Researcher: The target is a ferric uptake regulator family protein from Rheinheimera.

Target sequence: MTKNRKQVMALLQTKNTAMSAYEVIAAMQQEYDVNLHPMAAYRALDFLLQMHCVLHLRTINKFLYIDGQQHCFWQVFICDNCRQIEKYPLPATIARPMLQHTGSAFQTKDLHIELHGLCKNCCDVPHT

Starting antibody Fv: VH: QVQLQESGPGLVKPSETLSLTCTVSGSSISSDFWHWVRQPPGKGLEGLGVIFGYGGANYNSALMSRVTISKDNSKSQVSLKMSSLTAADTAVYYCARLPSDDEESVWGQGTTVTVSS VL: DIQMTQSPSSLSASLGDRVTISCSASQGINDFLNWYQQKPDGTVKLLIYYADDLESGVPSRFSGSGSGTDYTLTISSLQPEDIATYYCQQDNRFPFTFGGGTKLEIK

Co-folded model of the target and the binder:
């Protein structure tokens, strides 16, 4: 176990915003004076994904801290204009039926929903 | 000086739920990884799961439907629950702080759990 | 899951002998390999982490080596207190898995 894994997690928790692997690398240099190689950054992020401490927001290719002990499933709202993120627990009454498959060869371990739109500030700008 | 002490019932009945507590003294638990490991009589060590002190856990794939690991930062405690016990779950149960390049590894003394009618 | 294979499963050696214990992973583990000692009374302690880093307070006769999938624990001169069972463990990918153990006895 390396301290870089703990530092990346502390960074994601403290920033409490979605970060790309490159943003993590830059922040590790600024906050910890650590020159983290891109492969080491991806390995640390993959480790935290397996710990259920972060989500990989694939629609924007960024990583987001979650409180994995309190909640298993998440919905994440992403503003298409300013990239503001809001995260909410996904109710089990919605998530569990989605995970139940008959005849499927897949065993689903994670579920989250990424919702794209406009946040309140960006929605208040005139549009049609 | 960090010390770990497991506590819980020594004898439990089949089909019941095992609850164990690991009490950590001399350190907070919030920034480290904590491991539950068991050893059936005459057999090797088997990892049950790991919890990160900020939250998040991962479990042995064969046991993940029956095992839950949780923490209480204010009490410096890491807990294990295992449901649907059978005689195969008879073992010595250990808690440990995982090795890291910034923190010393520490193991508890272990607690014996016997699953019997 | 990453399977860890230890050999030998048991070993008898004389005081002062050089002892080697092997551990093989089913896939590369990037040196995330730990070695533990379990004494006959059941107490467990870390000897080596990250393949070759000696834990504080562990005698220098213990050393680790290897890379990729193949790792070795070496005791350079066997002492009476080294009677124990030795386990390797990978912490590269969940779930973290142990080898089957090597029981070391003194002739």
């Amino acid at each position: 176990m390396t301290k870089n894994r703990k530092q990346v997690m502390a960074l994601l928790q403290t920033k409490n915003t979605a970060m790309s692997a490159y943003e993590v690398i830059a922040a590790m240099q600024q906050e910890y004076d650590v020159n983290l190689h891109p492969m080491a950054a991806y390995r640390a992020l993959d480790f935290l994904l397996q710990m259920h401490c972060v989500l990989h927001l694939r629609t924007i290719n960024k990583f987001l801290y979650i409180d994995g002990q309190q909640h298993c499933f998440w919905q994440v709202f992403i503003c298409d204009n300013c990239r503001q993120i809001e995260k909410y627990p996904l109710p089990a009454t919605i998530a569990r039926p989605m995970l139940q498959h008959t005849g499927s060869a897949f065993q689903t371990k994670d579920l989250h929903i990424e919702l794209h739109g406009l946040c309140k500030n960006c929605c208040d700008v005139p549009h049609t | 000086q960090v010390q770990l002490q497991e506590s819980g019932p020594g004898l439990v009945k089949p089909s019941e739920t095992l609850s164990l507590t690991c009490t950590v003294s001399g350190s907070s638990i919030s920034s480290d990884f904590w491991h539950w490991v068991r050893q059936p009589p005459g057999k090797g060590l088997e990892g049950l799961g790991v919890i990160f002190g900020y939250g998040g856990a991962n479990y042995n794939s064969a046991l993940m439907s029956r095992v839950t690991i949780s923490k209480d930062n204010s009490k410096s405690q890491v807990s294990l629950k295992m449901s649907s016990l059978t005689a195969a779950d008879t073992a010595v149960y250990y808690c440990a702080r995982l090795p890291s390049d910034d923190e010393e590894s520490v193991w508890g003394q272990g607690t014996t759990v016997t699953v019997s009618s | 899951d990453i399977q860890m294979t230890q050999s030998p499963s048991s070993l008898s050696a004389s005081l002062g002998d050089r002892v080697t214990i092997s551990c093989s992973a089913s896939q590369g583990i990037n040196d995330f390999l730990n070695w533990y000692q379990q004494k006959p009374d059941g107490t467990v302690k870390l000897l080596i982490y990250y393949a070759d880093d000696l834990e504080s307070g562990v005698p220098s006769r213990f050393s680790g080596s290897g890379s990729g999938t193949d790792y070795t624990l070496t005791i350079s001169s066997l002492q009476p207190e080294d009677i124990a069972t030795y386990y390797c463990q990978q912490d590269n990918r969940f779930p973290f898995t142990f080898g089957g153990g090597t029981k070391l006895e003194i002739k």

Modeller: Every structure and outcome here is a computed prediction, untested by experiment.

Researcher: Numbering each chain sequentially, with heavy marked H:, light L: and target residues unprefixed, what does H:I51H do? H:Ile51 in CDR-H2 grazes Met51 and Gln69.

Modeller: The mutant ranks lower than the start and has no reliable pose. Isoleucine may support the loop in a way that polar histidine cannot.

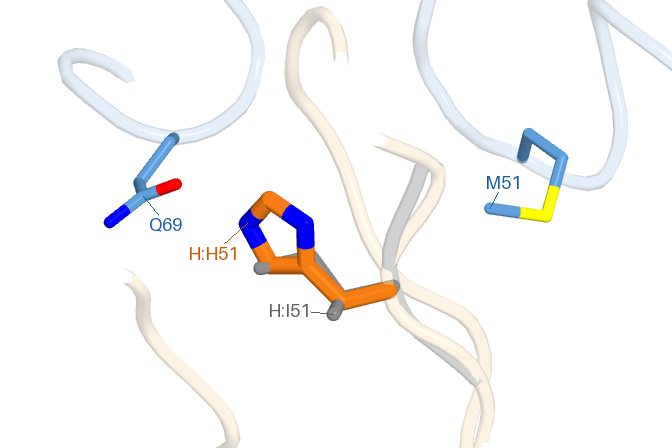
H:I51H overlaid on the earlier pose near Met51 and Gln69, with the old side chain gray, the new one orange and target residues blue. Only one of the repeated predictions is pictured each time, with dashes for its possible hydrogen bonds; the text counts only contacts that most of the models share.

Researcher: And H:F52A? That CDR-H2 ring rests against Met9, Leu48 and Cys53.

Modeller: It ranks higher and becomes the current lead. Alanine only brushes Met51 and Cys53, while H:Gly55 gains a backbone hydrogen bond with Gln69 and CDR-H3 loses some contact with Lys3. Removing bulk may let CDR-H2 settle closer.

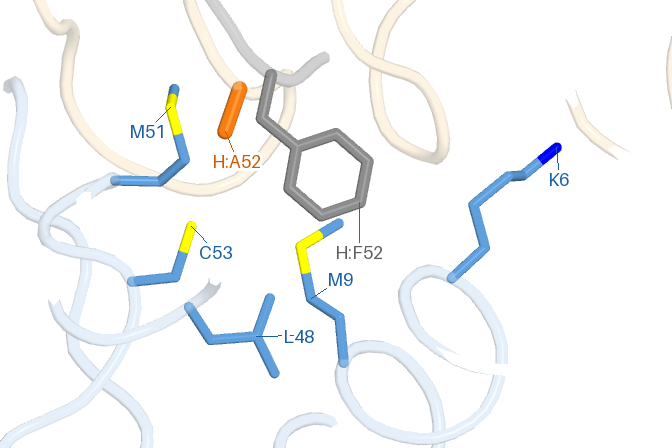
H:F52A with Met9, Leu48, Met51 and Cys53.

Researcher: What about H:G56S with H:P99D? H:Gly56 forms a backbone hydrogen bond with Met51; H:Pro99 in CDR-H3 has no lasting contact.

Modeller: This mutant is far inferior by the score, and its placement is uncertain. Glycine allows backbone angles that serine disfavors, but losing proline's rigidity could also matter.

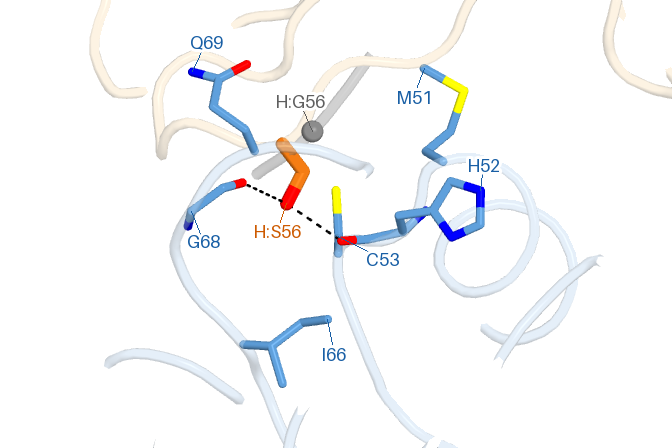
H:G56S with Met51, His52 and Gln69.

Researcher: In CDR-H3, H:Asp101 lies against Lys3 and H:Asp102 forms a salt bridge with Lys6. How do H:D101H and H:D102P fare together?

Modeller: They are expected to hurt badly, and no dependable pose emerges. Two acids facing lysines disappear, which probably spoils the charge match, and proline may distort the loop.

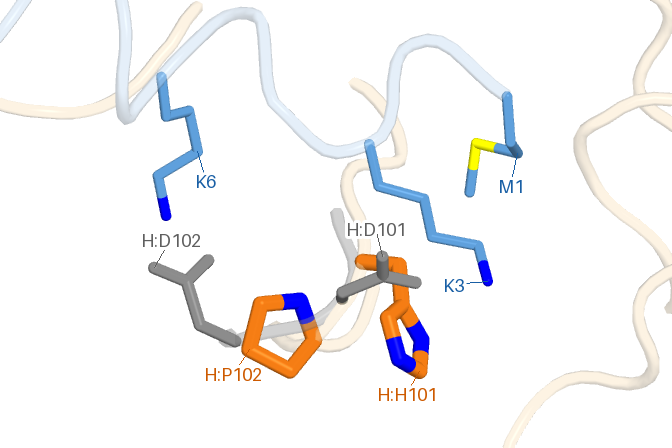
H:D101H and H:D102P with Lys3 and Lys6.

Researcher: Take H:G55I with L:F32Y. H:Gly55 has its backbone bond to Gln69, and L:Phe32 in CDR-L1 covers Met1, Thr2 and Arg5.

Modeller: The pair ranks lower, without a trustworthy pose. Branched isoleucine could strain the CDR-H2 turn, though the added hydroxyl may share the blame.

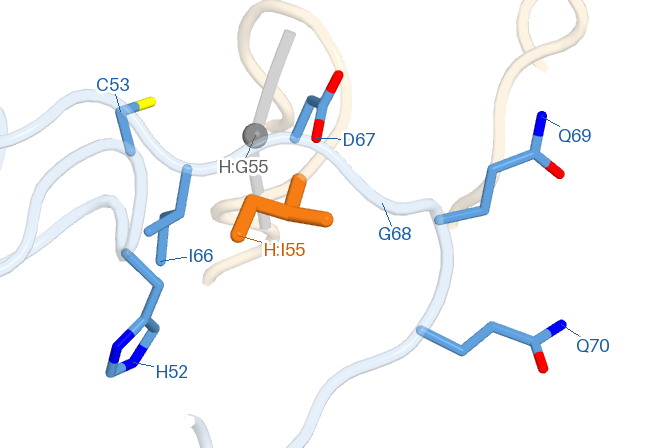
H:G55I with Asp67, Gly68 and Gln69.

Researcher: H:Ser100 just reaches Lys6. What happens with H:S100E?

Modeller: The ranking holds level, so the current lead stays. Glutamate forms a salt bridge with Arg5 and Lys3 gains partners, but H:Asp102 loses its bridge to Lys6. These changes may cancel.

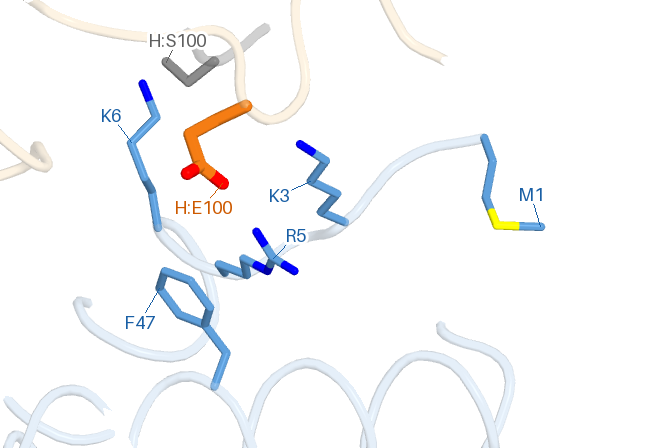
H:S100E with Lys3, Arg5 and Lys6.

Researcher: Suppose H:G56S is paired with L:N92F. The glycine bonds to Met51's backbone, and L:Asn92 in CDR-L3 skims Arg5.

Modeller: That ranks far lower, with no convincing placement. Both mutants carrying H:G56S do poorly, which casts suspicion on it, although it never appears alone.

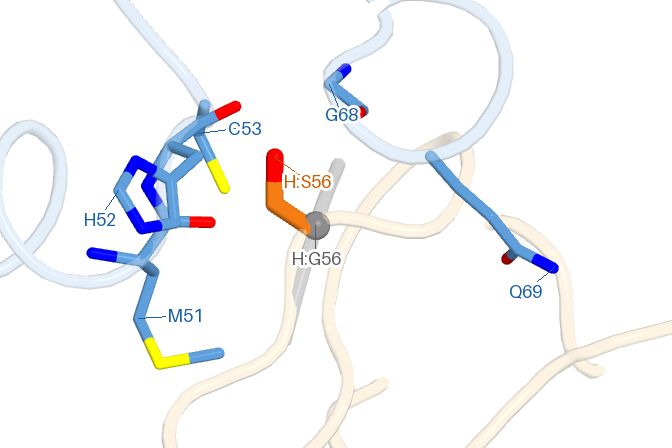
H:G56S overlaid on the earlier pose near Met51, His52 and Gln69.

Researcher: How about H:S100W with L:D91Y? H:Ser100 lightly contacts Lys6, and the backbone of L:Asp91 hydrogen-bonds to Arg5.

Modeller: By the score it is much inferior, and the pose is unresolved. Two large rings may crowd the target's basic N-terminal stretch, and an acid is lost there too.

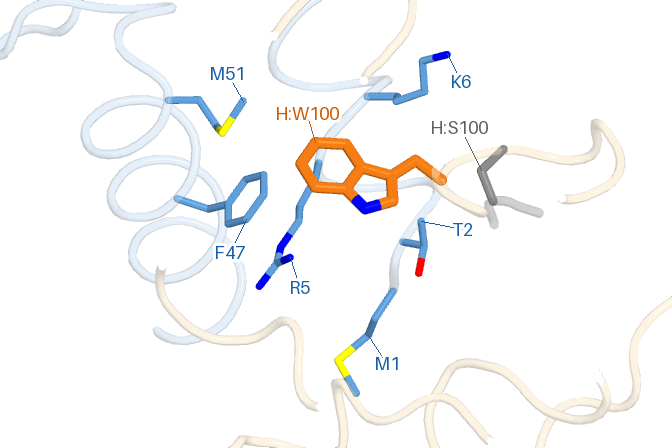
H:S100W with Arg5, Lys6 and Phe47.

Researcher: L:Asp53 in CDR-L2 makes no consistent contact. Does L:D53I matter?

Modeller: It is effectively a tie and is not kept. Isoleucine leans on Met1, and backbone bonds appear from H:Ala57 to His52 and H:Asp101 to Thr2. These contacts don't explain the unchanged ranking.

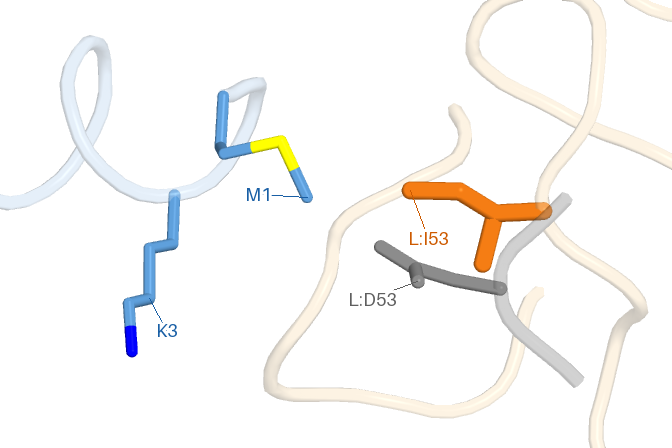
L:D53I with Met1 and Lys3.

Researcher: Consider H:Y54R with L:F32D. H:Tyr54 lies against Gln13 and Tyr65, and L:Phe32 against Met1, Thr2 and Arg5.

Modeller: Together they are expected to help, and both enter the current lead. H:Arg54 runs along Met9, Ala10 and Gln13, hydrogen-bonding to Gln13 and, through its backbone, to Tyr65. L:Asp32 sits loosely near Met1, Arg5 and Arg43. H:Phe33 gains contact with Arg5, while the H:Gly55 bond to Gln69 goes. Arginine's reach and an acid near target arginines both seem suitable, but neither swap is isolated.

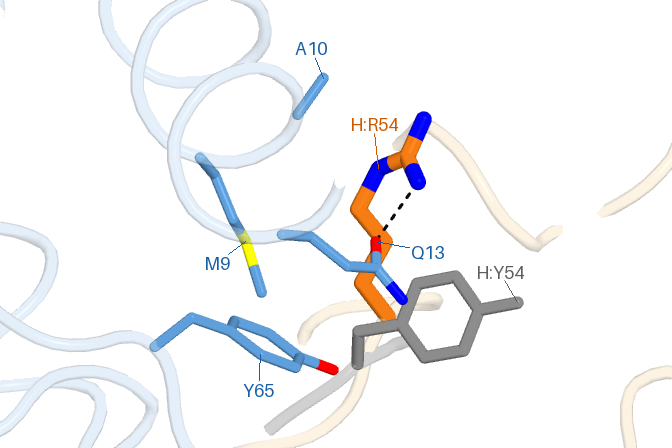
H:Y54R with Met9, Ala10, Gln13 and Tyr65.

Researcher: And H:S31N in CDR-H1, where serine brushes Lys6?

Modeller: No real change, and it is set aside. Asparagine touches Lys6 just as lightly, suggesting a peripheral position.

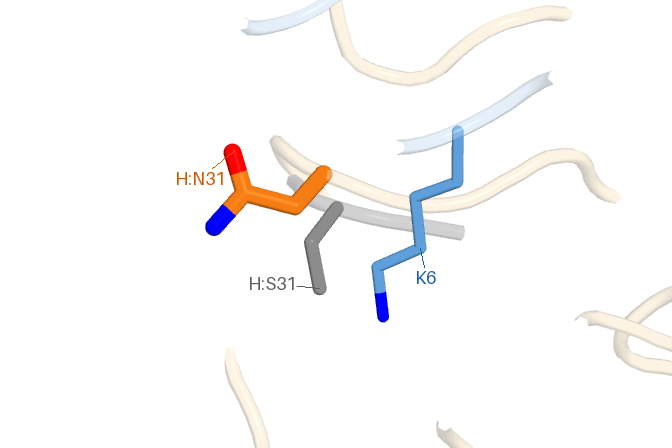
H:S31N with Lys6.

Researcher: What of H:E103R with L:F94L? H:Glu103 grazes Lys6; L:Phe94 sits against Phe47, Gln50 and Met51.

Modeller: The mutant ranks alongside the current lead, which stays. Leucine keeps those contacts and adds a backbone bond to Gln50, so a ring seems unnecessary. Arginine puts positive charge near Lys6, while H:Asp101 gains a bond to Lys3's backbone. Opposing effects could be hidden.

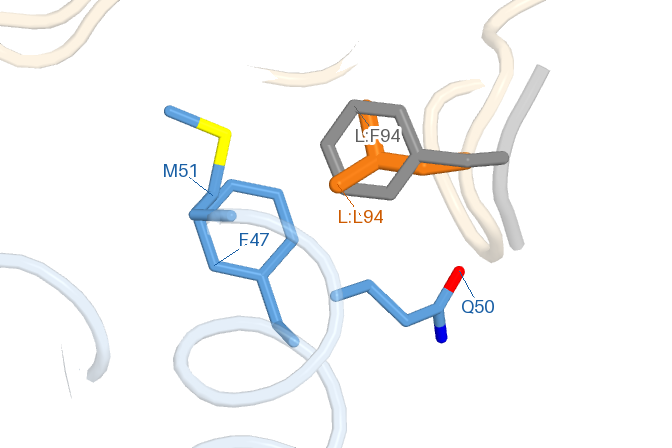
L:F94L with Phe47, Gln50 and Met51.

Researcher: Now H:F33I with H:R54Y. H:Phe33 in CDR-H1 nestles among Arg5, Lys6, Met9, Phe47, Leu48 and Met51. H:Arg54 contacts Met9, Ala10, Gln13 and Tyr65.

Modeller: This one is inferior by the score. Isoleucine retains only Phe47, and tyrosine only Met9. An underfilled hydrophobic patch and lost hydrogen bonds could each contribute.

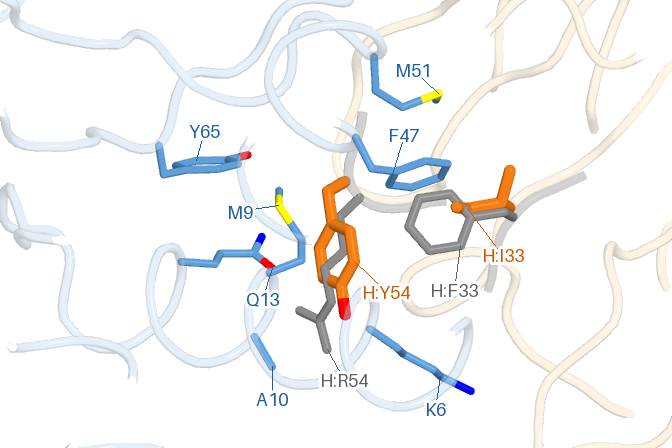
H:F33I and H:R54Y with Met9, Gln13, Phe47 and Met51.

Researcher: What follows from H:P99R with H:D101E? The proline's backbone now bonds to Thr2, and the aspartate rests on Lys3.

Modeller: The mutant ranks higher and takes over as the current lead. H:Arg99 bonds through its backbone to Arg5. H:Glu101 fits against Thr2, Asn4, Lys6 and Gln7, shares a backbone bond with Lys3, and hydrogen-bonds to the backbone of Arg5, Lys6 and Gln7. The contacts of L:Asn30 with Arg43 and L:Asp91 with Arg5 drop out. The longer acid appears to cap the helix's start, where backbone NH groups lack partners, though replacing proline may also free the loop.

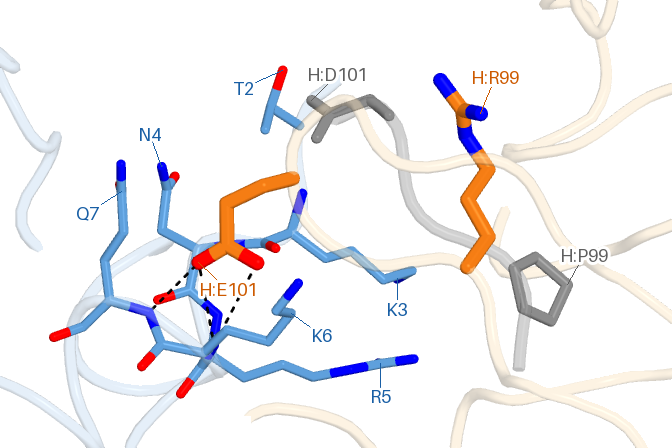
H:P99R and H:D101E with Thr2 through Gln7, the old binder overlaid on the new pose.

Researcher: L:Tyr50 in CDR-L2 leans on Met1. What does L:Y50D do?

Modeller: It comes out about even and is not adopted. Aspartate forms a salt bridge with Lys3 and CDR-H2 adds some packing, but L:Asp53 loses its bond to Met1 and H:Glu101 its contact with Thr2. It looks like an even trade.

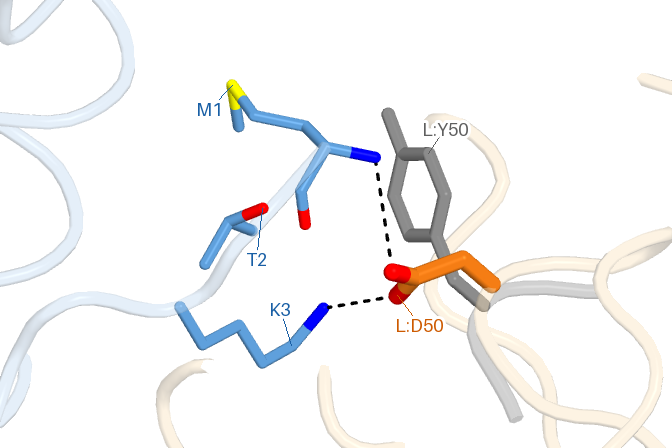
L:Y50D with Met1, Thr2 and Lys3.

Researcher: And L:Y50F with L:N92S? The tyrosine contacts Met1, while the asparagine now has no regular partner.

Modeller: The score scarcely separates this from the current lead, which remains. Phenylalanine contacts Met1 and Arg43, and serine skims Gln50. The tyrosine hydroxyl seems dispensable.

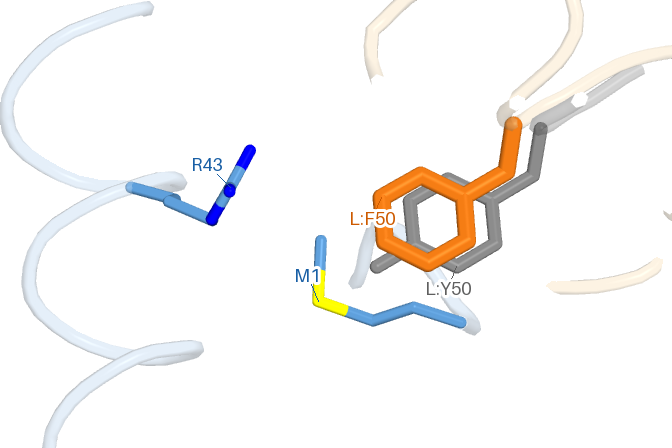
L:Y50F with Met1 and Arg43.

Researcher: H:Arg54 lies along Met9 and Gln13, hydrogen-bonding to the latter. How does H:R54K compare?

Modeller: It ranks about the same, so arginine stays. Lysine reproduces those contacts, suggesting that a long side chain ending in a hydrogen-bond donor suffices.

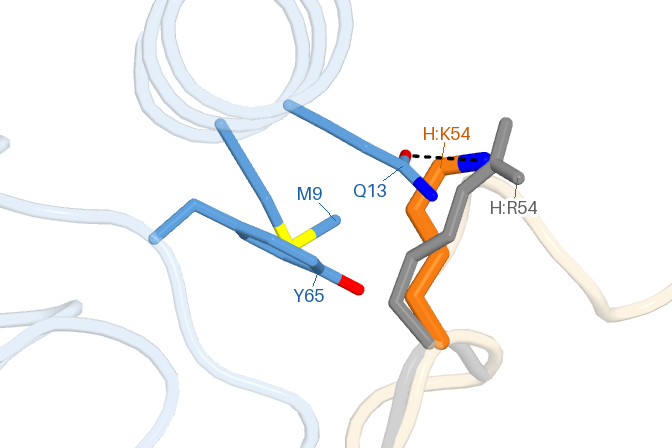
H:R54K with Met9, Gln13 and Tyr65.

Researcher: Which design is best overall?

Modeller: The one carrying H:F52A, H:Y54R, H:P99R, H:D101E and L:F32D. It ranks far higher than the start, with a confidently predicted interface.

Its sequence: VH: QVQLQESGPGLVKPSETLSLTCTVSGSSISSDFWHWVRQPPGKGLEGLGVIAGRGGANYNSALMSRVTISKDNSKSQVSLKMSSLTAADTAVYYCARLRSEDEESVWGQGTTVTVSS VL: DIQMTQSPSSLSASLGDRVTISCSASQGINDDLNWYQQKPDGTVKLLIYYADDLESGVPSRFSGSGSGTDYTLTISSLQPEDIATYYCQQDNRFPFTFGGGTKLEIK

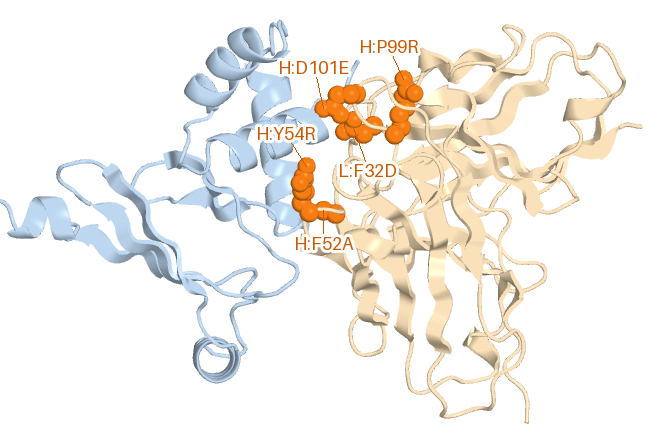
The whole final complex, with the target pale blue, the binder pale orange and side chains that differ from the start as orange spheres.

Researcher: What does this target want from a binder?

Modeller: The predictions favor hydrophobic cover for the patch around Phe47 and Met51, supplied by H:Phe33, H:Val50, H:Leu98, L:Phe96 and either phenylalanine or leucine at L:94. They favor acids around the basic residues nearby: H:Glu101 at the helix start, H:Asp32 and H:Glu103 at Lys6, and L:Asp32 at Lys3 and Arg43. In CDR-H2 they prefer a small residue at H:52 and arginine or lysine at H:54, with H:Ala57 and H:Asn58 bonding to the backbone of Met51 and Gln50.

They disfavor histidine at H:51. On weaker evidence from paired swaps, they also disfavor replacing the glycines at H:55 and H:56, shrinking H:Phe33, removing the acids at H:101 and H:102, and putting large rings at H:100 and L:91. Extra salt bridges that displace existing contacts bring no predicted gain.